Researcher: The target is a VanZ-like domain-containing protein from a Bacteroidota bacterium.

Target sequence: MNKGLNYTILSFVKSNYKSLAWAGIILFLSIFHIKTPNSVKEIIIPHFDKIVHLGLYTILSFLLLFENKKSNPIYIRLLFAIFYGILMELFQHFFTNYRSMEIFDIVANTCGVFFGYFLFYLLQNKLKL

Starting minibinder: SAKKKLYKLFIKQVIKAIKIMLELQDLVDNGEANDEEVIEKMKKMAKTLFKMFKILKVRKKVDDNEDNEEEKEELVEILEIIVEED

The predicted pose of the binder on its target:
Amino acid sequence: MNKGLNYTILSFVKSNYKSLAWAGIILFLSIFHIKTPNSVKEIIIPHFDKIVHLGLYTILSFLLLFENKKSNPIYIRLLFAIFYGILMELFQHFFTNYRSMEIFDIVANTCGVFFGYFLFYLLQNKLKL
Amino acid sequence: SAKKKLYKLFIKQVIKAIKIMLELQDLVDNGEANDEEVIEKMKKMAKTLFKMFKILKVRKKVDDNEDNEEEKEELVEILEIIVEED
Repeated sequence: MNKGLNYTILSFVKSNYKSLAWAGIILFLSIFHIKTPNSVKEIIIPHFDKIVHLGLYTILSFLLLFENKKSNPIYIRLLFAIFYGILMELFQHFFTNYRSMEIFDIVANTCGVFFGYFLFYLLQNKLKL
Repeated sequence: SAKKKLYKLFIKQVIKAIKIMLELQDLVDNGEANDEEVIEKMKKMAKTLFKMFKILKVRKKVDDNEDNEEEKEELVEILEIIVEED
């Protein structure tokens, strides 16, 4: 009941602390993204926010796969990363006065997820020789 | 107020989405997940995300409709029924 759910959460945290810490960083940066003026972001680097989105989710995907139990299917971790990216975009856009959901932010997040998978795959192959 | 109700509905859906992800992971970790159970959890997640999209859409209407508080409250009440239906 409550005890079973608490043990599940505790076990998940212990097994996935690196991924959860990075997810928390993504959430924290999402809050700061809401406060940053759009004009400042546009002046610095065109598409800078897309590069940030790609990088953040590359790292998230890599960590999720790294902490995945070897008996568990990899695609579940990829789905978690994709869903988390959608969830964070909805969260970020809810706390603005705009409905303009940027579909390319979700695309960048998803591309980052698959790039993280690609890097994880390369690491496994290289280390195993 | 209309905006306060919107915030409560949205946070409720965020929590539900997190619970669905944890439930799916628990099924996989215990070896209890099969394709049908994974698909069912993903359908629940899709519904939750869709409800969050609806909440965002209503929020935009509430923000755009500054002069008619009665209409704002009616929109949120309708949304509340739709979100609670599942």

Modeller: Every structure and binding outcome here is a computed prediction, with nothing measured.

Researcher: In the binder's first helix, F10 rests against target L90, F91 and F94, V14 grazes target L87, and L22 meets target F12. Does F10M+V14A+L22I show enhanced affinity over the starting sequence?

Modeller: No, predicted affinity is diminished. M10 keeps only target F94, A14 brushes F91, and I22 skims T8 and F12. Losing a ring from that aromatic cluster may be the cost, though the swaps are not separated.

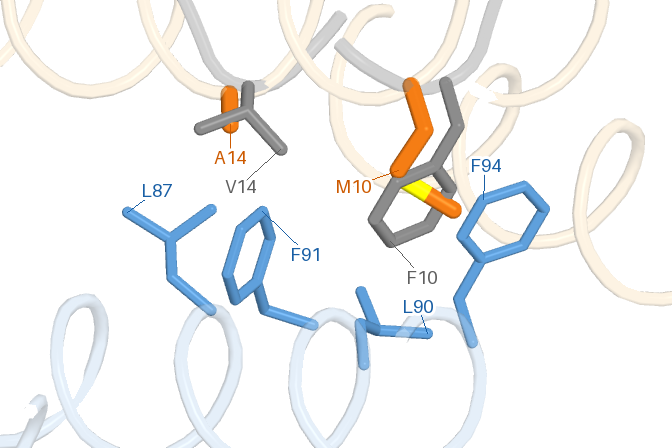
F10M+V14A near target L87, L90, F91 and F94, with old side chains gray, new ones orange and target residues blue. Throughout, dashed lines are the polar contacts of just the one model drawn; only those that persist from model to model count as bonds in the text.

Researcher: Binder R59, in the second helix, lies against target F94 and hydrogen-bonds to its backbone and to N97. How would L22I+R59K change engagement?

Modeller: It strengthens predicted engagement and becomes the parent sequence. K59 keeps both interactions with target F94 but drops N97, while I22 has no steady partner. These contacts do not explain the gain.

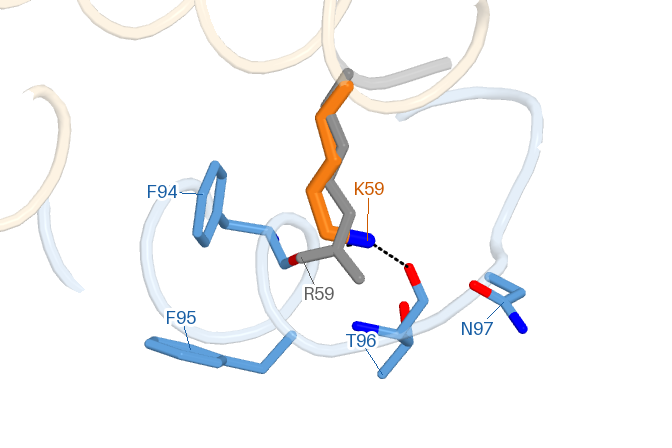
R59K beside target F94, F95, T96 and N97.

Researcher: Binder I55 and K59 both lean on target F94, as F10 does. True or false: F10I+I55V+K59S would cost some binding.

Modeller: True, much predicted binding is lost, and the binder has no reliable placement. Shrinking three side chains around target F94 probably leaves that ring poorly covered.

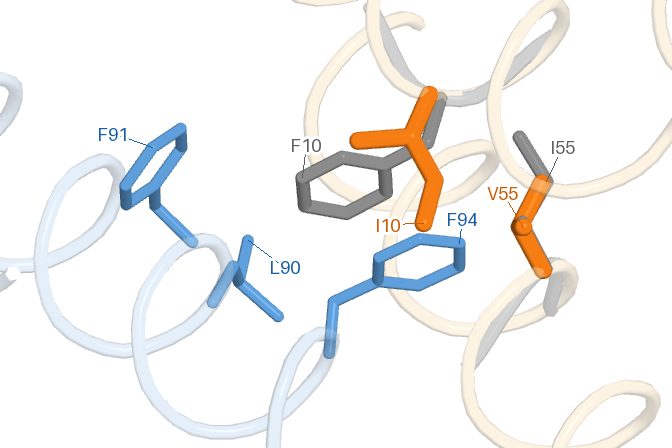
F10I+I55V laid onto the earlier design's pose, near target L90, F91 and F94.

Researcher: Binder V14 grazes target L87, Q25 contacts target F12 and F80 and hydrogen-bonds to R77, and M45 meets target F83. Does V14G+Q25A+M45W enhance affinity?

Modeller: No, modelled affinity falls. W45 keeps target F83 and G14 skims L87 and F91, but A25 retains only F12. Despite new contacts elsewhere, the lost hydrogen bond and reduced cover of target F80 may matter.

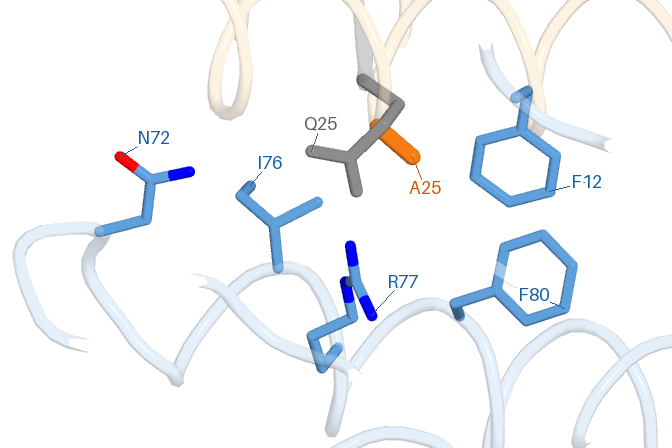
Q25A with target F12, N72, I76, R77 and F80.

Researcher: Binder D26 only brushes target T8. How would D26E change engagement?

Modeller: It leaves predicted engagement about unchanged. E26 finds no steady partner, so the same charge on a longer side chain seems to add nothing.

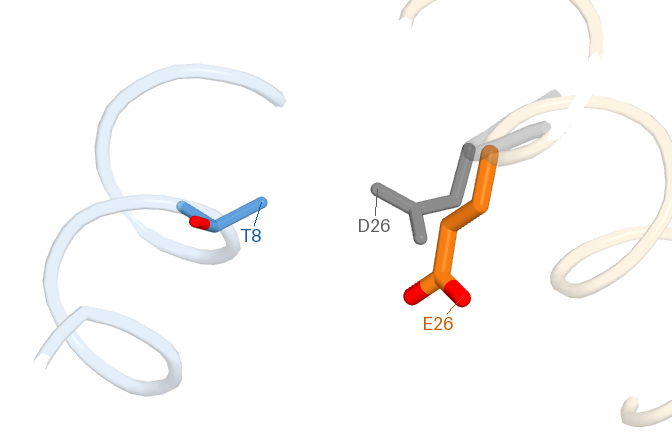
D26E beside target T8.

Researcher: Binder A17, midway along the first helix, sits against target L87. True or false: A17G would cost some binding.

Modeller: False; it gains predicted binding and is carried forward. G17 just grazes target F83, while binder M21, I22 and D29 pick up target F83, F12 and K69, respectively. Glycine usually destabilizes helices, but removing the methyl may let this one settle better against the target.

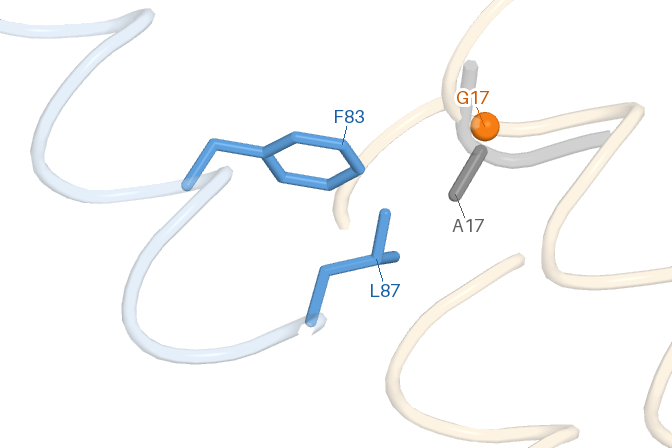
A17G near target F83 and L87.

Researcher: Binder L24 contacts target F80, F53 contacts target L90 and M101, and L56 contacts target L90, H93 and F94. Does L24F+F53N+L56K enhance affinity?

Modeller: No, predicted affinity is greatly diminished. F24 moves to target I76, and N53 hardly reaches L90. K56 keeps target H93 and F94 and forms a salt bridge with E102, but loses L90. Polar groups probably suit that greasy patch poorly, although L24F could contribute.

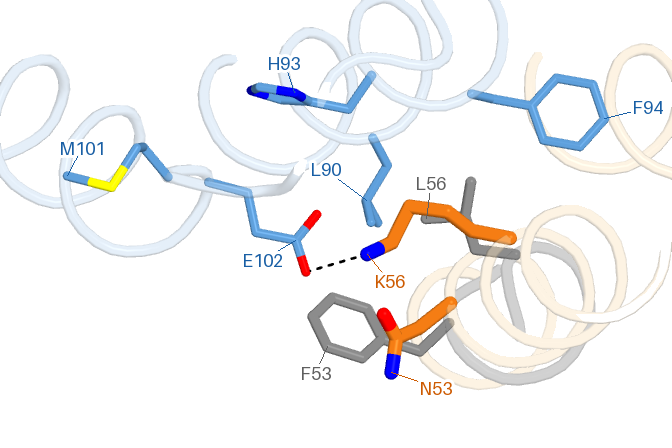
L56K+F53N with target L90, H93, F94, M101 and E102.

Researcher: Binder K19 touches target L5, V28 touches target N72 and I76, and L56 has the same three partners. How would K19L+V28L+L56I change engagement?

Modeller: It strengthens modelled engagement, giving a new parent sequence. L19 meets target I9, L28 keeps I76, and I56 keeps L90, H93 and F94. Binder D26 also gains a salt bridge to target K3. Leucine plausibly suits the hydrophobic surface around target I9 better than lysine, but no swap is isolated here.

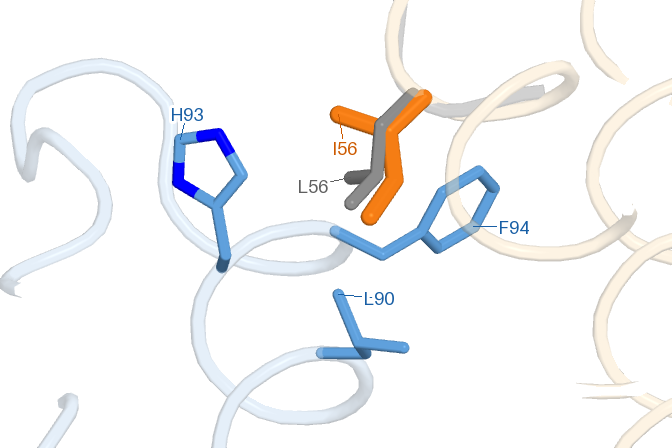
L56I against target L90, H93 and F94.

Researcher: Binder I22 now nestles against target T8 and F12. True or false: I22F would cost some binding.

Modeller: True, and the predicted loss is large. F22 contacts target I9 and F12, while binder L19 loses target I9, L24 loses target F80, and the salt bridge to target K3 breaks. The ring seems too bulky, displacing its neighbours.

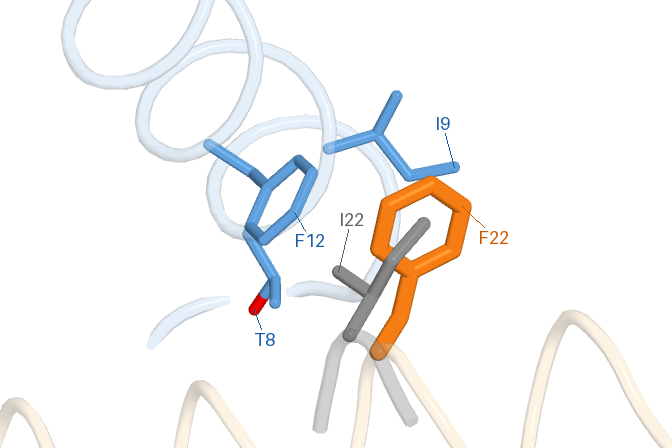
I22F beside target T8, I9 and F12.

Researcher: Binder F10 contacts target L90, F91, F94 and F95, I22 contacts target T8 and F12, and L49 spans target F83, I86, L87 and L90. Does F10H+I22T+L49M enhance affinity?

Modeller: No, computed affinity drops sharply, and no dependable binding arrangement emerges. Histidine and threonine bring polarity into two hydrophobic sites, a likely penalty, while methionine's share is unknown.

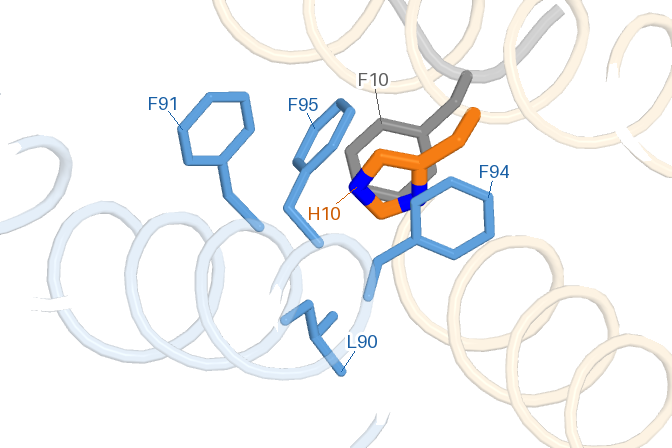
F10H among target L90, F91, F94 and F95.

Researcher: Binder L28 rests on target I76. How would the reversal L28V change engagement?

Modeller: Predicted engagement is essentially unchanged, so the parent sequence keeps leucine. V28 touches target N72 and I76. Either side chain appears adequate, suggesting that the earlier gain owes more to K19L, L56I or both.

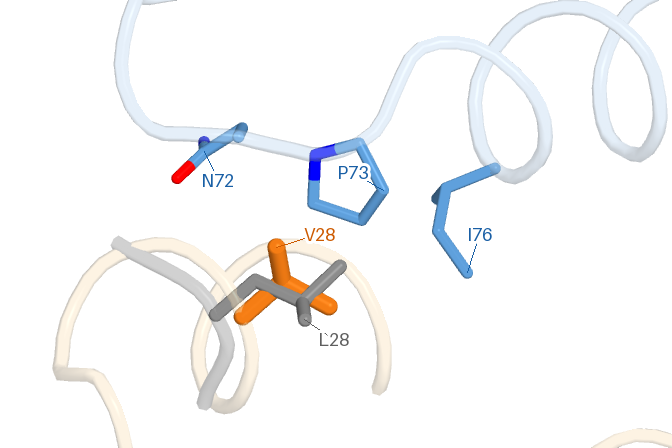
L28V near target N72, P73 and I76.

Researcher: Binder M21 contacts target F80, while D29 touches target K69 and hydrogen-bonds to N72. True or false: M21Y+D29W would cost some binding.

Modeller: False; predicted binding is retained, without improving. Y21 meets target F12 and F80. W29 lies against target S15 and K69, with a backbone hydrogen bond to K69. Binder L24 and Q25 lose target F80, so gains and losses may cancel.

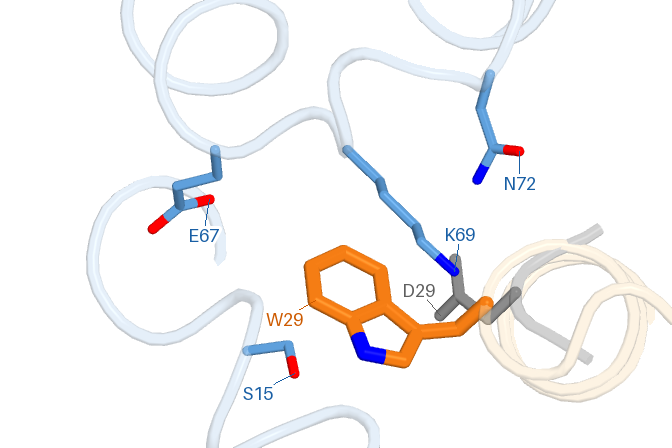
D29W with target S15, E67, K69 and N72.

Researcher: Binder Y7 lies against target F94 and F95. Does Y7F enhance affinity?

Modeller: No, predicted affinity is comparable. F7 keeps target F95 but not F94, and the hydroxyl appears dispensable.

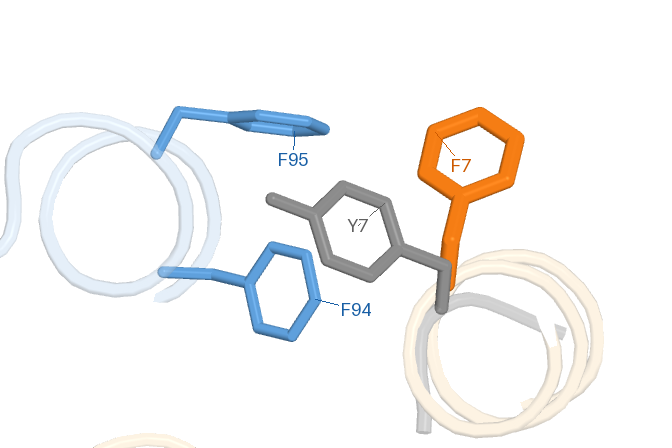
Y7F beside target F94 and F95.

Researcher: Binder I22 touches target T8 and F12, Q25 touches target F12 and F80 and hydrogen-bonds to R77, and L28 touches target I76. How would I22V+Q25E+L28W change engagement?

Modeller: It greatly weakens predicted engagement. V22 keeps only target F12, E25 forms a salt bridge with R77 but loses F80, and W28 spreads over N72, P73 and I76. Binder I11, I18 and L24 also lose contacts, so the new interactions may come at the expense of the helix's overall fit.

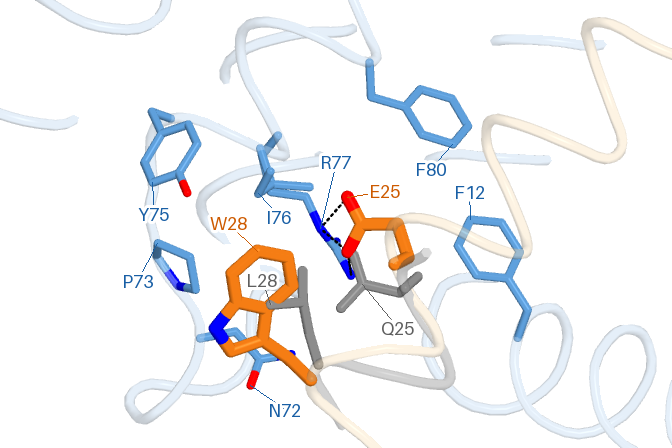
Q25E+L28W with target F12, N72, P73, I76, R77 and F80.

Researcher: Binder I11 contacts target F95, and D26 touches target T8 and pairs with K3. True or false: I11M+D26E would cost some binding.

Modeller: False; modelled binding holds about level. M11 switches to target F91, and E26 keeps T8 but loses the salt bridge, which therefore seems inessential.

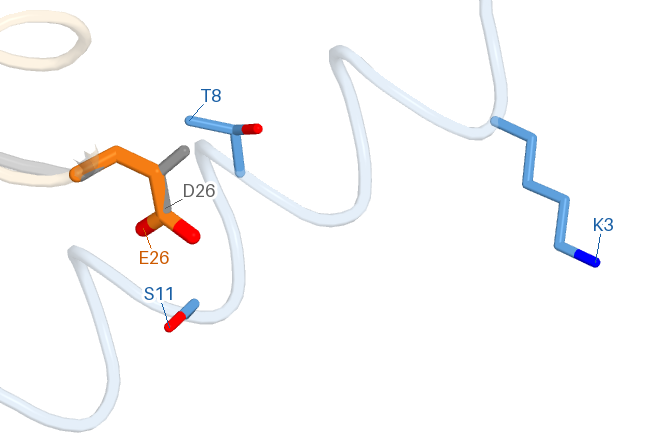
D26E near target K3, T8 and S11.

Researcher: Binder I22 and D26 flank target T8, reaching F12 and K3 respectively, while binder A33 sits in a loop with no steady partner. Does I22F+D26E+A33L enhance affinity?

Modeller: No, predicted affinity is far lower. F22 again takes target I9 from binder L19, E26 keeps only target T8, and L33 skims target P73 and Y75. I22F is the likely cause, since it does similar damage alone.

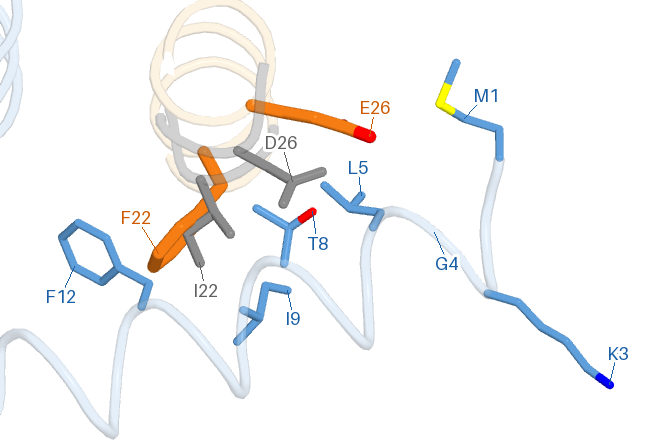
I22F+D26E with target K3, L5, T8, I9 and F12.

Researcher: Binder Y7 touches target F94 and F95. In the second helix, L49 and M52 share target L87 and L90, with L49 also reaching F83 and I86. How would Y7F+L49Y+M52R change engagement?

Modeller: It weakens predicted engagement severely, leaving the binder's position uncertain. Y7F is tolerated alone, so the trouble probably lies in forcing a bulky polar ring, a charge, or both onto that hydrophobic surface.

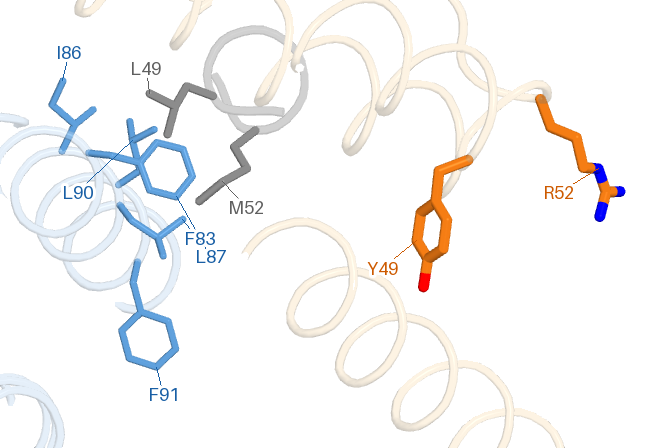
L49Y+M52R laid onto the earlier design's pose, near target F83, I86, L87, L90 and F91.

Researcher: Binder L6 grazes target F94, M45 contacts target F80 and F83, and K59 lies along target F94 and hydrogen-bonds to its backbone. True or false: L6F+M45I+K59L would cost some binding.

Modeller: True, the predicted loss is large, and the binder shifts. F6 has no steady partner, I45 only brushes target L79, and L59 only brushes L90. Binder F10 also leaves target F91 and F94. Leucine's side chain cannot supply lysine's hydrogen bond, which may help hold the binder in register, but the other swaps could matter too.

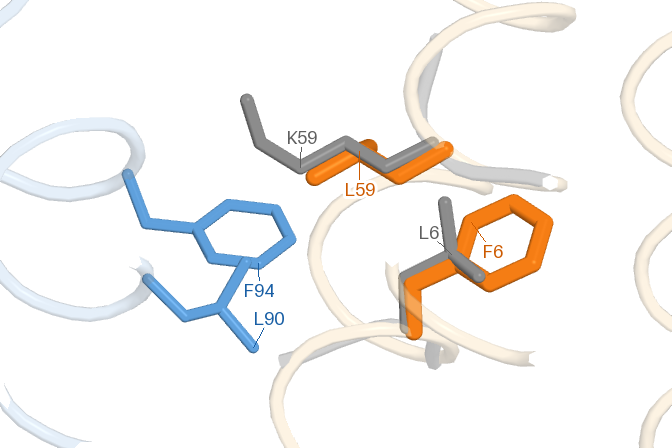
K59L+L6F near target L90 and F94, with the old binder laid onto the new pose.

Researcher: Which design is best overall?

Modeller: The one carrying A17G+K19L+L22I+V28L+L56I+R59K. Its predicted binding is far better than the start's, with a confidently modelled interface.

Final sequence: SAKKKLYKLFIKQVIKGILIMIELQDLLDNGEANDEEVIEKMKKMAKTLFKMFKIIKVKKKVDDNEDNEEEKEELVEILEIIVEED

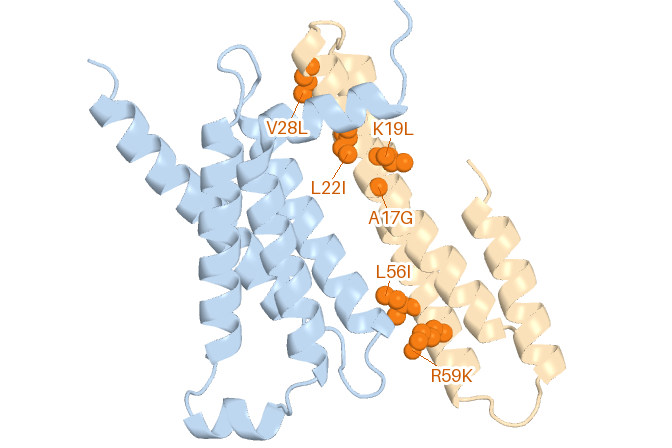
The final complex, target pale blue and binder pale orange, with side chains that differ from the start as orange spheres.

Researcher: What does this target want from a binder?

Modeller: The predictions favor two helices covering the target's hydrophobic stretch from I76 to F95. Around target L90, F91 and F94, they favor binder F10 and hydrophobic residues at 53, 55 and 56, plus K59 hydrogen-bonding to the target backbone. Binder M45, L49 and M52 cover the middle, around target F83 and L87, where binder position 17 does better as glycine than alanine.

Toward target T8, I9 and F12, they favor binder L19 and I22, with Q25 linking target F12, R77 and F80. Binder positions 7, 26 and 28 accept conservative swaps, and 11, 21 and 29 also appear flexible.

They disfavor phenylalanine at binder 22, polar or charged replacements on the hydrophobic face, and trading that face's contacts for a salt bridge. The evidence is clearest at 17 and 22, since most other preferences rest on combined swaps.